# A helical minibinder on a NeuD family acetyltransferase

The binder covers a surface made mostly of loops near the target's C-terminus, where exposed nonpolar side chains lie among charged ones and open stretches of backbone. The target is a sugar O-acyltransferase of the sialic acid O-acetyltransferase NeuD family, from Catonella, and the binder is a 74-residue minibinder with two helices.

Target sequence: MVLGIYGYGGHGLEVEELARVINLKENRWEKIIFVDDAKDKIDNEKIFSFEDIISKYSPKDIEFMTGIGEPVIREKLYNKVKEKDYSFAILVHPSASVAESAILEEGTMVAHNAFVSIKAHLFTNTLVQPMACVHHECSVGRNSVVSTSAVMGGNSSLGYNSFIGLGASVKQGISVGNGSVVGMGAIVIKNVSDRVMVVGNPARAIKMGDLRAF

Starting binder: SEDVGGMTPEQFEAWKQRSTAEFEASLAELKEEQGDGANQFISIARSMHARMLATRRVEFDAQQAENQEAEARQ

Co-folded model of the target and the binder:
């Protein structure tokens, strides 16, 4: 089995490191490669175009992981791979604490020292960064990111294509809508609508224009 | 979300100015409500807004280049 990390860059290198730590214990992949379609990144040694990879490997021979941290870009890459009927891995760092009753869907990554509690549900292609806490019965919508040291209180929810910034906190029972951004360090005590950015303590909505770039 | 690819250069600049004015008004409201405690959040938000504008500029420039190539071929 080959692991293809789609996106060469800072986050992609973190995905590679996590995968190598897993591989030391589980021997899951005979080879870890990068996939990137930027011409200046392709070297045909460890970084290959997506077209080259699917010409060399059948769906049974390779699985993917998104190497990009921006939800909209994560979605684009995920859909591109799935359109060709390829699969994504699930990556859980050995130091992470993931409850047995938690549900992790295809393409999820749980980084070192993260906590994913009882009956939490990580939908497809979600990213839980180092030391993040996803408490009991939380849901994290597809392609969404819970950044380093962020906390989702019990029964809280994050919609799809959404982003919780470094060290932010979401009060128990609060919903953060689809396509929304919680700014770094924000303290969210009220529901956040779709396509809204909130910042501050307490968090409040600000006019950001277009959140697509996050 | 707004599609900058269909904008003229004049429309893009107007959109950029409107987006920035609305953003800064929101930050002024945050500052009024939370005082000096808002300063670090304002700094973070400005960095994010600048990155959003830069991304939209790249998209706009790419579309302008494609439009110019298509016109040159006719």
């Amino acid at each position: 089995m080959v692991l293809g990390i789609y996106g060469y860059g800072g986050h992609g290198l973190e995905v590679e490191e996590l995968a190598r730590v897993i591989n030391l214990k589980e021997n899951r992949w005979e080879k870890i490669i990068f996939v990137d379609d930027a011409k200046d990144k392709i070297d045909n040694e460890k970084i290959f175009s997506f077209e080259d990879i699917i010409s060399k490997y059948s769906p049974k021979d390779i699985e993917f992981m998104t190497g990009i941290g921006e939800p909209v870009i994560r979605e684009k890459l995920y859909n591109k791979v799935k359109e060709k009927d390829y699969s994504f891995a699930i990556l859980v760092h050995p130091s992470a604490s993931v409850a047995e009753s938690a549900i992790l869907e295809e393409g999820t990554m749980v980084a070192h020292n993260a906590f994913v509690s009882i009956k939490a549900h990580l939908f497809t292609n979600t990213l839980v960064q180092p030391m993040a806490c996803v408490h009991h019965e939380c849901s994290v919508g597809r392609n969404s990111v819970v950044s380093t040291s962020a906390v989702m209180g019990g029964n809280s929810s994050l919609g799809y294509n959404s982003f919780i910034g470094l060290g932010a906190s979401v009060k128990q029972g609060i919903s953060v809508g689809n396509g929304s951004v919680v700014g770094m360090g924000a303290i969210v005590i009220k529901n956040v609508s779709d396509r809204v950015m909130v910042v501050g303590n307490p968090a409040r909505a600000i006019k950001m224009g277009d959140l697509r770039a996050f | 979300s707004e599609d900058v690819g269909g904008m003229t250069p004049e429309q893009f600049e107007a959109w950029k100015q409107r987006s920035t004015a609305e953003f800064e008004a929101s930050l002024a409201e945050l500052k009024e409500e939370q005082g000096d405690g808002a300063n670090q959040f304002i700094s973070i938000a400005r960095s994010m807004h600048a990155r959003m504008l830069a991304t939209r500029r790249v998209e706009f420039d790419a579309q302008q280049a494609e439009n110019q190539e298509a016109e040159a071929r006719q």

All structures and outcomes here are computed predictions of the interface, not measurements. Each variant makes two swaps in the template, the best design up to that point, and is compared with it.

## Beside target Val199 and Arg204

The first variant combines Q40R and F41D. Binder Gln40 has no lasting contact, while Phe41 lies against target Gly185, Gly200 and Asn201. Predicted affinity is higher, and this becomes the template. The binder settles into a different position, with Asp41 against target Val199 and in a salt bridge with Arg204. Arg40 stays unengaged. The new charge pair is a plausible reason, though the repositioning also alters contacts elsewhere.

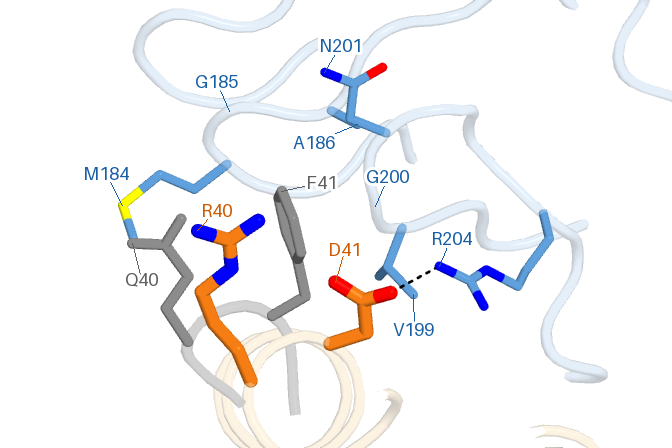
F41D and Q40R near target Gly185, Val199, Gly200, Asn201 and Arg204, with old side chains gray, new ones orange and target residues blue. Dashes in these pictures mark polar contacts in a single prediction; the text goes by what most predictions agree on, which may be fewer bonds.

D41R reverses that charge beside target Val199 and Arg204, and T55H replaces a binder threonine touching target Glu70 and Ile73. The pair comes out far behind in the prediction. No reliable binding arrangement emerges. Arg41 may be repelled by target Arg204, but the bulkier His55 could also be responsible.

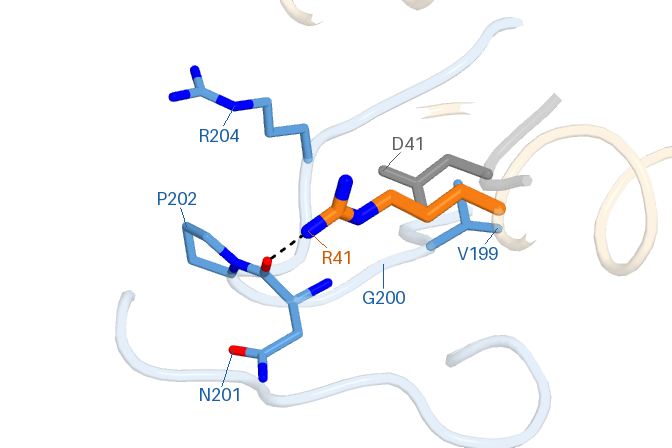
D41R with target Val199, Gly200, Asn201 and Arg204.

## Along target Ile206 to Met208

Binder Ser26 rests on target Ile206 and hydrogen-bonds to the Lys207 backbone. S26D changes it, while T55K changes the threonine by target Glu70 and Ile73. Predicted binding is much weaker, and the binder cannot be placed with confidence. Aspartate cannot donate a hydrogen bond as serine does. Both larger replacements for Thr55 have also accompanied a steep loss, so room there may be limited.

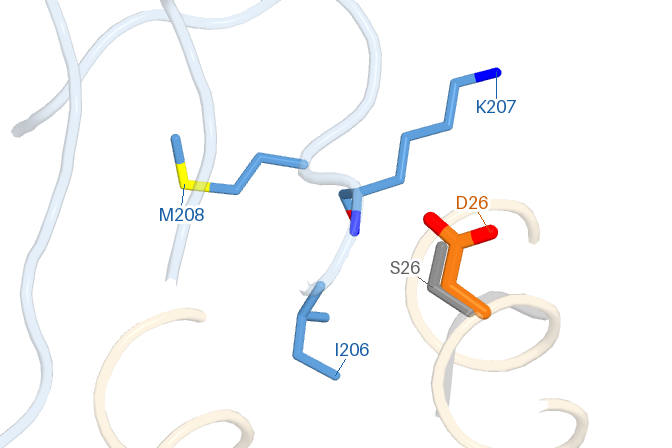
S26D overlaid on the template's pose, with target Ile206, Lys207 and Met208.

Next come F23L and R56N. Binder Phe23 contacts target Met197 and Ile206, and Arg56 contacts target Val72. The swaps are expected to enhance affinity, and both are carried forward. Leu23 meets target Met208, Asn56 grazes Arg212 and Ala213, and binder Met52 gains contact with Arg212. Removing a positive charge near that target arginine may help, although neither swap is tested alone.

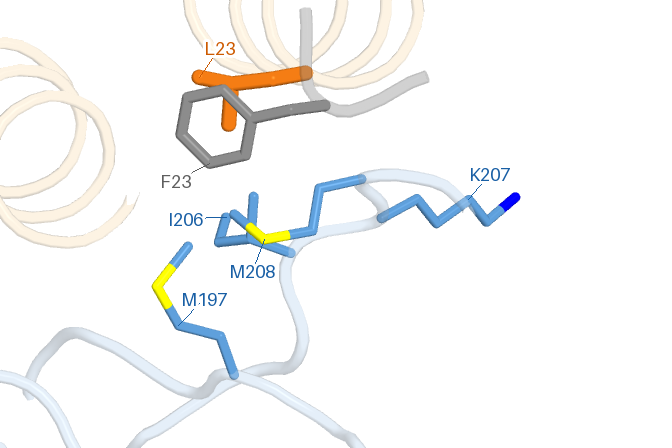
F23L among target Met197, Ile206, Lys207 and Met208.

S1A alters a binder serine that only brushes target Arg195, and L23Y replaces the leucine against target Met208. Predicted affinity is far lower. Ala1 finds no regular partner, and Tyr23 lies on target Ile206 instead. Its hydroxyl may be poorly accommodated in these nonpolar surroundings, but the contacts do not explain so large a drop.

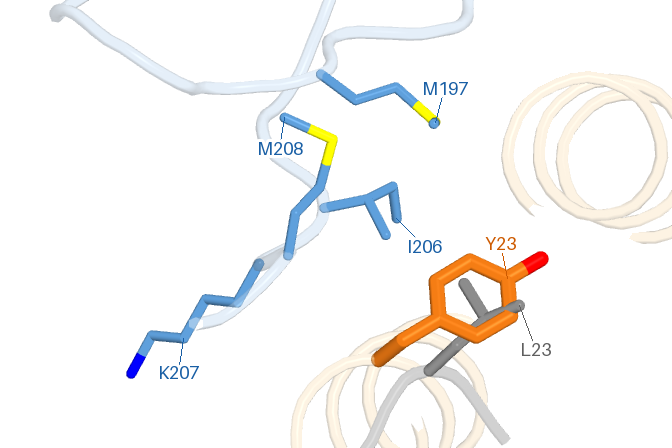
L23Y with target Met197, Ile206, Lys207 and Met208.

In the variant with S26F and E59I, the outgoing binder serine hydrogen-bonds to the target Lys207 backbone, and the outgoing glutamate forms a salt bridge with target Lys76. Predicted binding is essentially unchanged, so the template stays. Phe26 covers target Ile206 and Lys207, while Ile59 touches Val72 and Lys76. Added nonpolar contact may offset the polar interactions given up.

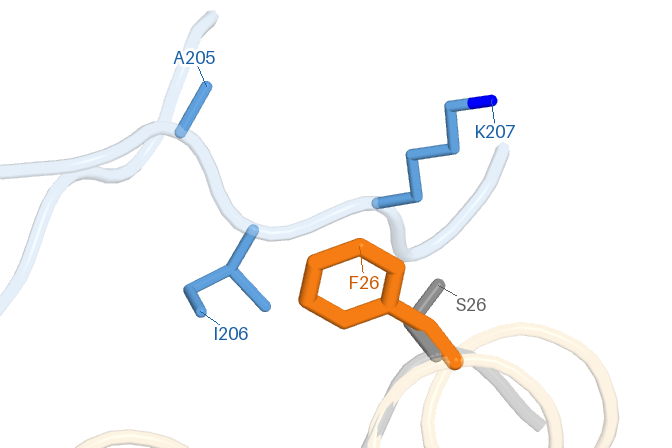
S26F beside target Ala205, Ile206 and Lys207.

## The nonpolar patch and its charged borders

Binder Ile44 sits on target Gly183 and Met184, and Met48 reaches target Phe163, Met197 and Phe214. With I44N and M48L, the design comes out behind in the prediction. Asn44 keeps those neighbors and adds a hydrogen bond to the Met184 backbone, while Leu48 exchanges target Phe163 for Val181. The bond may not repay burying a polar amide, or branched leucine may fit less well than flexible methionine.

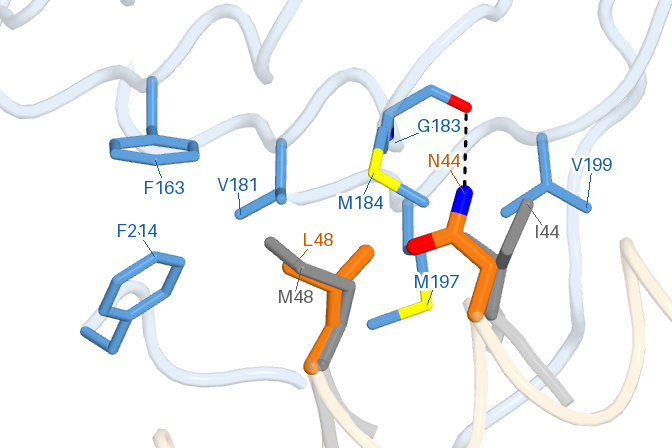
I44N and M48L against target Phe163, Val181, Gly183, Met184, Met197 and Phe214.

D3Y replaces a binder aspartate at the fringe of target Arg212, and L30E replaces a leucine lying along target Arg204. Together they are expected to reduce affinity sharply. The prediction yields no trustworthy complex. Glutamate might seem a natural partner for arginine, but leucine may serve better by covering the nonpolar stem of that side chain. Tyr3 could also contribute to the loss.

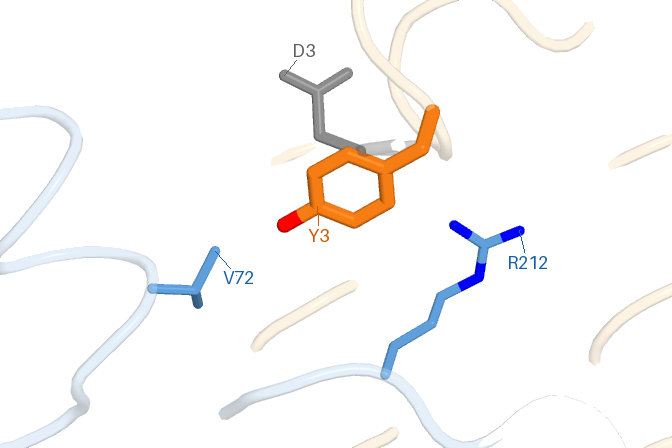
D3Y overlaid on the template's pose, near target Val72 and Arg212.

The following variant carries E22K and I44L. Binder Glu22 contacts target Met208 and Gly209 and hydrogen-bonds to the Gly209 backbone, while Ile44 covers target Gly183 and Met184. Predicted binding is far weaker, with the binder's placement left uncertain. Lysine cannot accept a hydrogen bond as glutamate does and would bring positive charge near target Lys207. Leucine's different branching may add a poor fit.

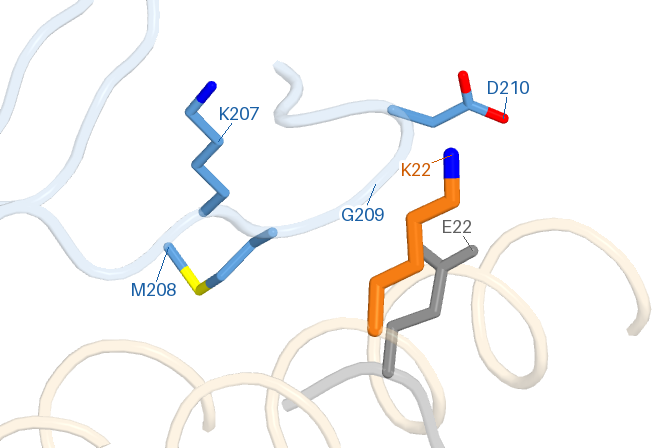
E22K with target Lys207, Met208, Gly209 and Asp210.

I44V shortens the binder side chain over target Gly183 and Met184, and M52F puts a ring in place of the methionine touching target Leu211 and Arg212. Predicted affinity is lower. Val44 retains its partners and adds target Val199, while Phe52 meets Met208, Leu211 and Phe214. These contacts look reasonable and leave the decline unexplained. Every replacement of Ile44 has come in a losing pair, hinting that its exact shape matters.

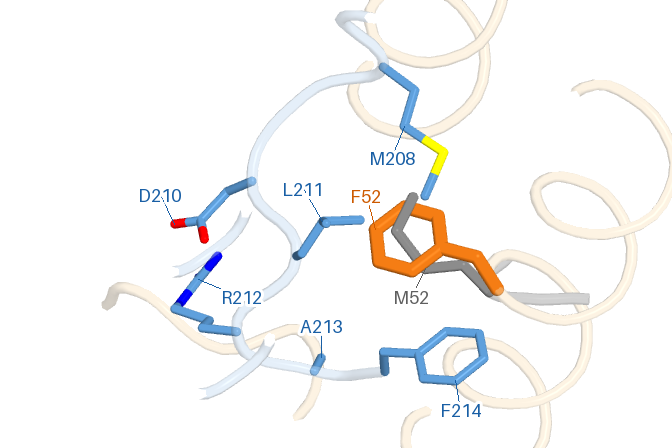
M52F among target Met208, Leu211, Arg212 and Phe214.

Binder Asp3 skims target Arg212, and Asp41 in this template touches target Val199 without its earlier salt bridge. Swapping them through D3S and D41H leaves the design far behind in the prediction. Contacts change little: Ser3 remains marginal, and His41 touches target Val199 and Gly200. Both swaps remove negative charge near target arginines, so a loss of longer-range attraction is a possible cause.

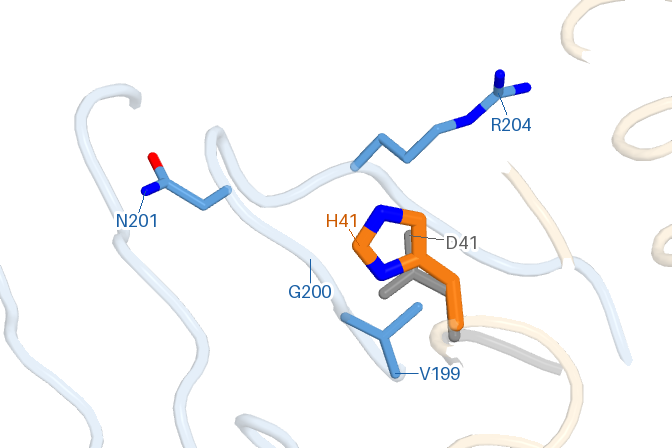
D41H near target Val199, Gly200, Asn201 and Arg204.

## The target loop around Asp210

E2V changes a binder glutamate with no persistent partner, and W15A removes an indole that leans on target Arg212. Predicted binding is stronger, making this the new template. The Val2 backbone hydrogen-bonds to that of target Asp210, Ala15 touches target Leu211, and binder Met48 gains target Val181 and Gly183. Shedding bulk, along with a negative charge near Asp210, may let the binder seat more closely. The credit cannot be divided between the swaps.

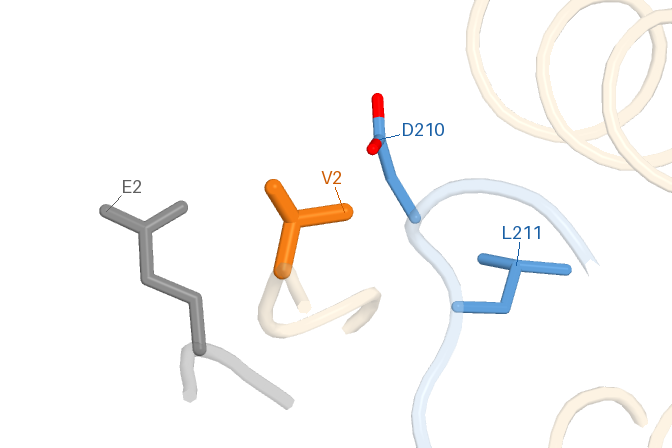
E2V in the superimposed binders, beside target Asp210 and Leu211.

Binder Ser19 hydrogen-bonds to the target Met208 backbone. Binder Arg51 lies against target Phe163 and Phe214 and forms a salt bridge with Glu70. S19N with R51D is expected to reduce affinity greatly. Asn19 makes new hydrogen bonds with target Asp210 and Leu211, but Asp51 retains only Phe214, and binder Ile44 loses Gly183 and Met184. Replacing the partner of Glu70 with a like charge probably costs more than the new bonds return.

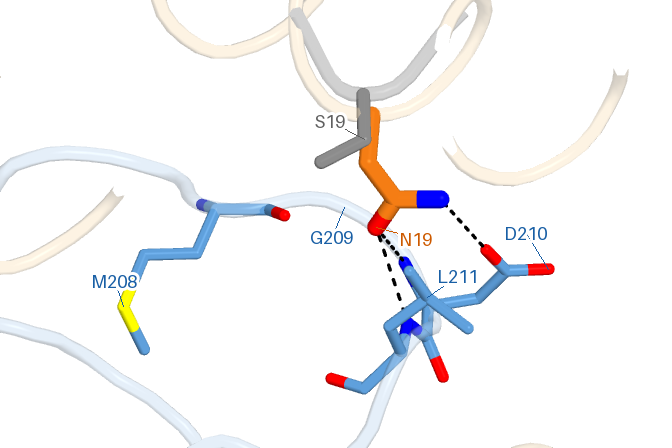
S19N along target Met208, Gly209, Asp210 and Leu211.

## Over target Ile206 and Lys207

L23F restores the original ring where binder Leu23 now only grazes target Ile206 and Lys207. Its companion, F60H, changes a residue with no regular target contact. Predicted affinity is about level, and the template is retained. Phe23 rests on target Ile206 and His60 remains free, suggesting that position 23 accepts either nonpolar side chain.

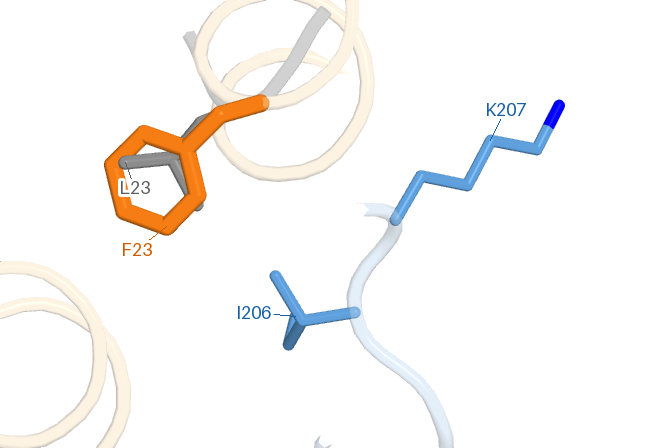
L23F with target Ile206 and Lys207.

V2R replaces the binder valine whose backbone bonds to target Asp210, and S26Y enlarges a serine now in light contact with target Ile206 and Lys207. Predicted binding is weaker. Arg2 loses the backbone bond and merely brushes target Arg195 and Asp210. Tyr26 covers Ile206 and Lys207 and hydrogen-bonds to the target Ala205 backbone, but binder Leu27 and Leu30 lose Ile206 and Arg204, respectively. Since phenylalanine at 26 was tolerated in an earlier pair, the hydroxyl or Arg2 seems a likelier cause than ring size.

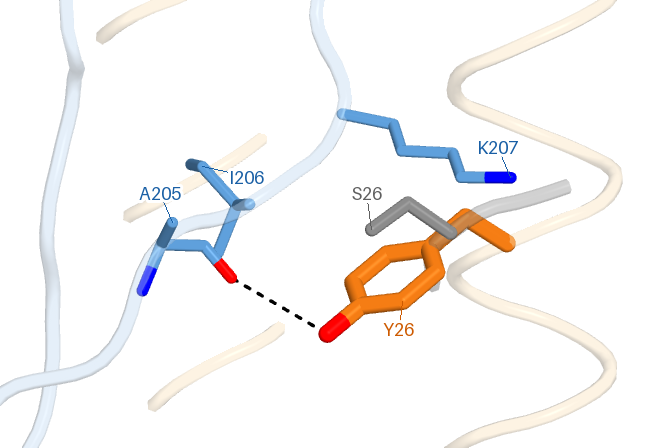
S26Y beside target Ala205, Ile206 and Lys207.

Another variant pairs L23F, at the binder leucine skimming target Ile206 and Lys207, with A72Q, at an alanine that makes no sustained contact. It comes out roughly even in the prediction and is not adopted. Phe23 again meets target Ile206, and Gln72 stays clear. This repeated tolerance hints that the earlier gain owed more to R56N than to F23L, although the template has changed since.

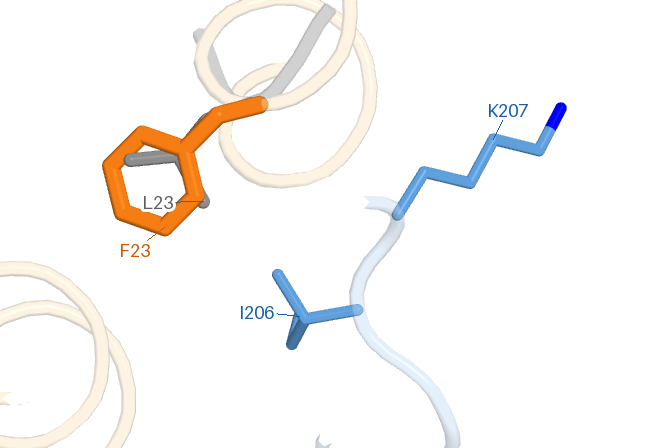
L23F against target Ile206 and Lys207.

## What this target wants from a binder

The best design carries E2V, W15A, F23L, Q40R, F41D and R56N. Its predicted affinity is far higher than that of the starting binder, and its interface is modelled with confidence.

Final binder: SVDVGGMTPEQFEAAKQRSTAELEASLAELKEEQGDGANRDISIARSMHARMLATNRVEFDAQQAENQEAEARQ

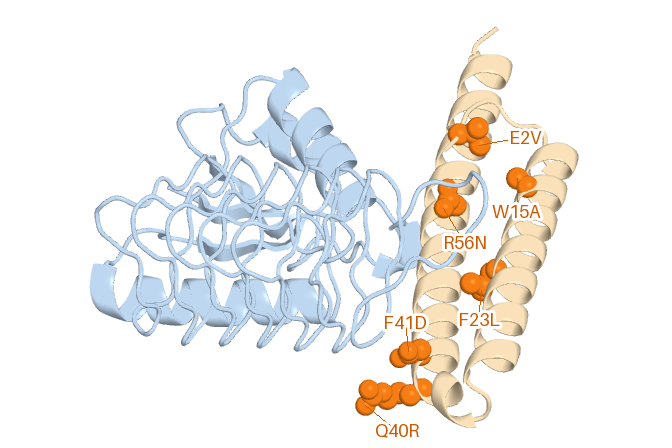
The whole final complex, with the target pale blue, the binder pale orange and side chains that differ from the start as orange spheres.

The predictions favor a nonpolar center on the binder's second helix: Ile44 over target Gly183 and Met184, Met48 among Val181, Met197, Val199 and Phe214, and Met52 by Met208 and Ala213. Around it, they favor binder Arg51 paired with target Glu70, a compact Thr55 by Ile73, a neutral Asn56 bonding to the Arg212 backbone, and an acidic Asp41 by Val199.

On the binder's first helix, they favor Ser19 and Glu22 bonding to the target backbone at Met208 and Gly209, with Leu27 and Leu30 covering target Ile206 and Arg204. A small Ala15 and an uncharged Val2 suit the target's Asp210–Leu211 loop. Binder position 23 takes leucine or phenylalanine.

Because swaps come in pairs, the cautions are tentative. The predictions disfavor charge reversals at binder positions 22, 41 and 51, histidine at 41, acids at 26 and 30, tyrosine at 23 and 26, larger residues at 55, and reshaping of the nonpolar center. Extra hydrogen bonds do not rescue predicted affinity in variants that also disturb that center or its neighboring salt bridge.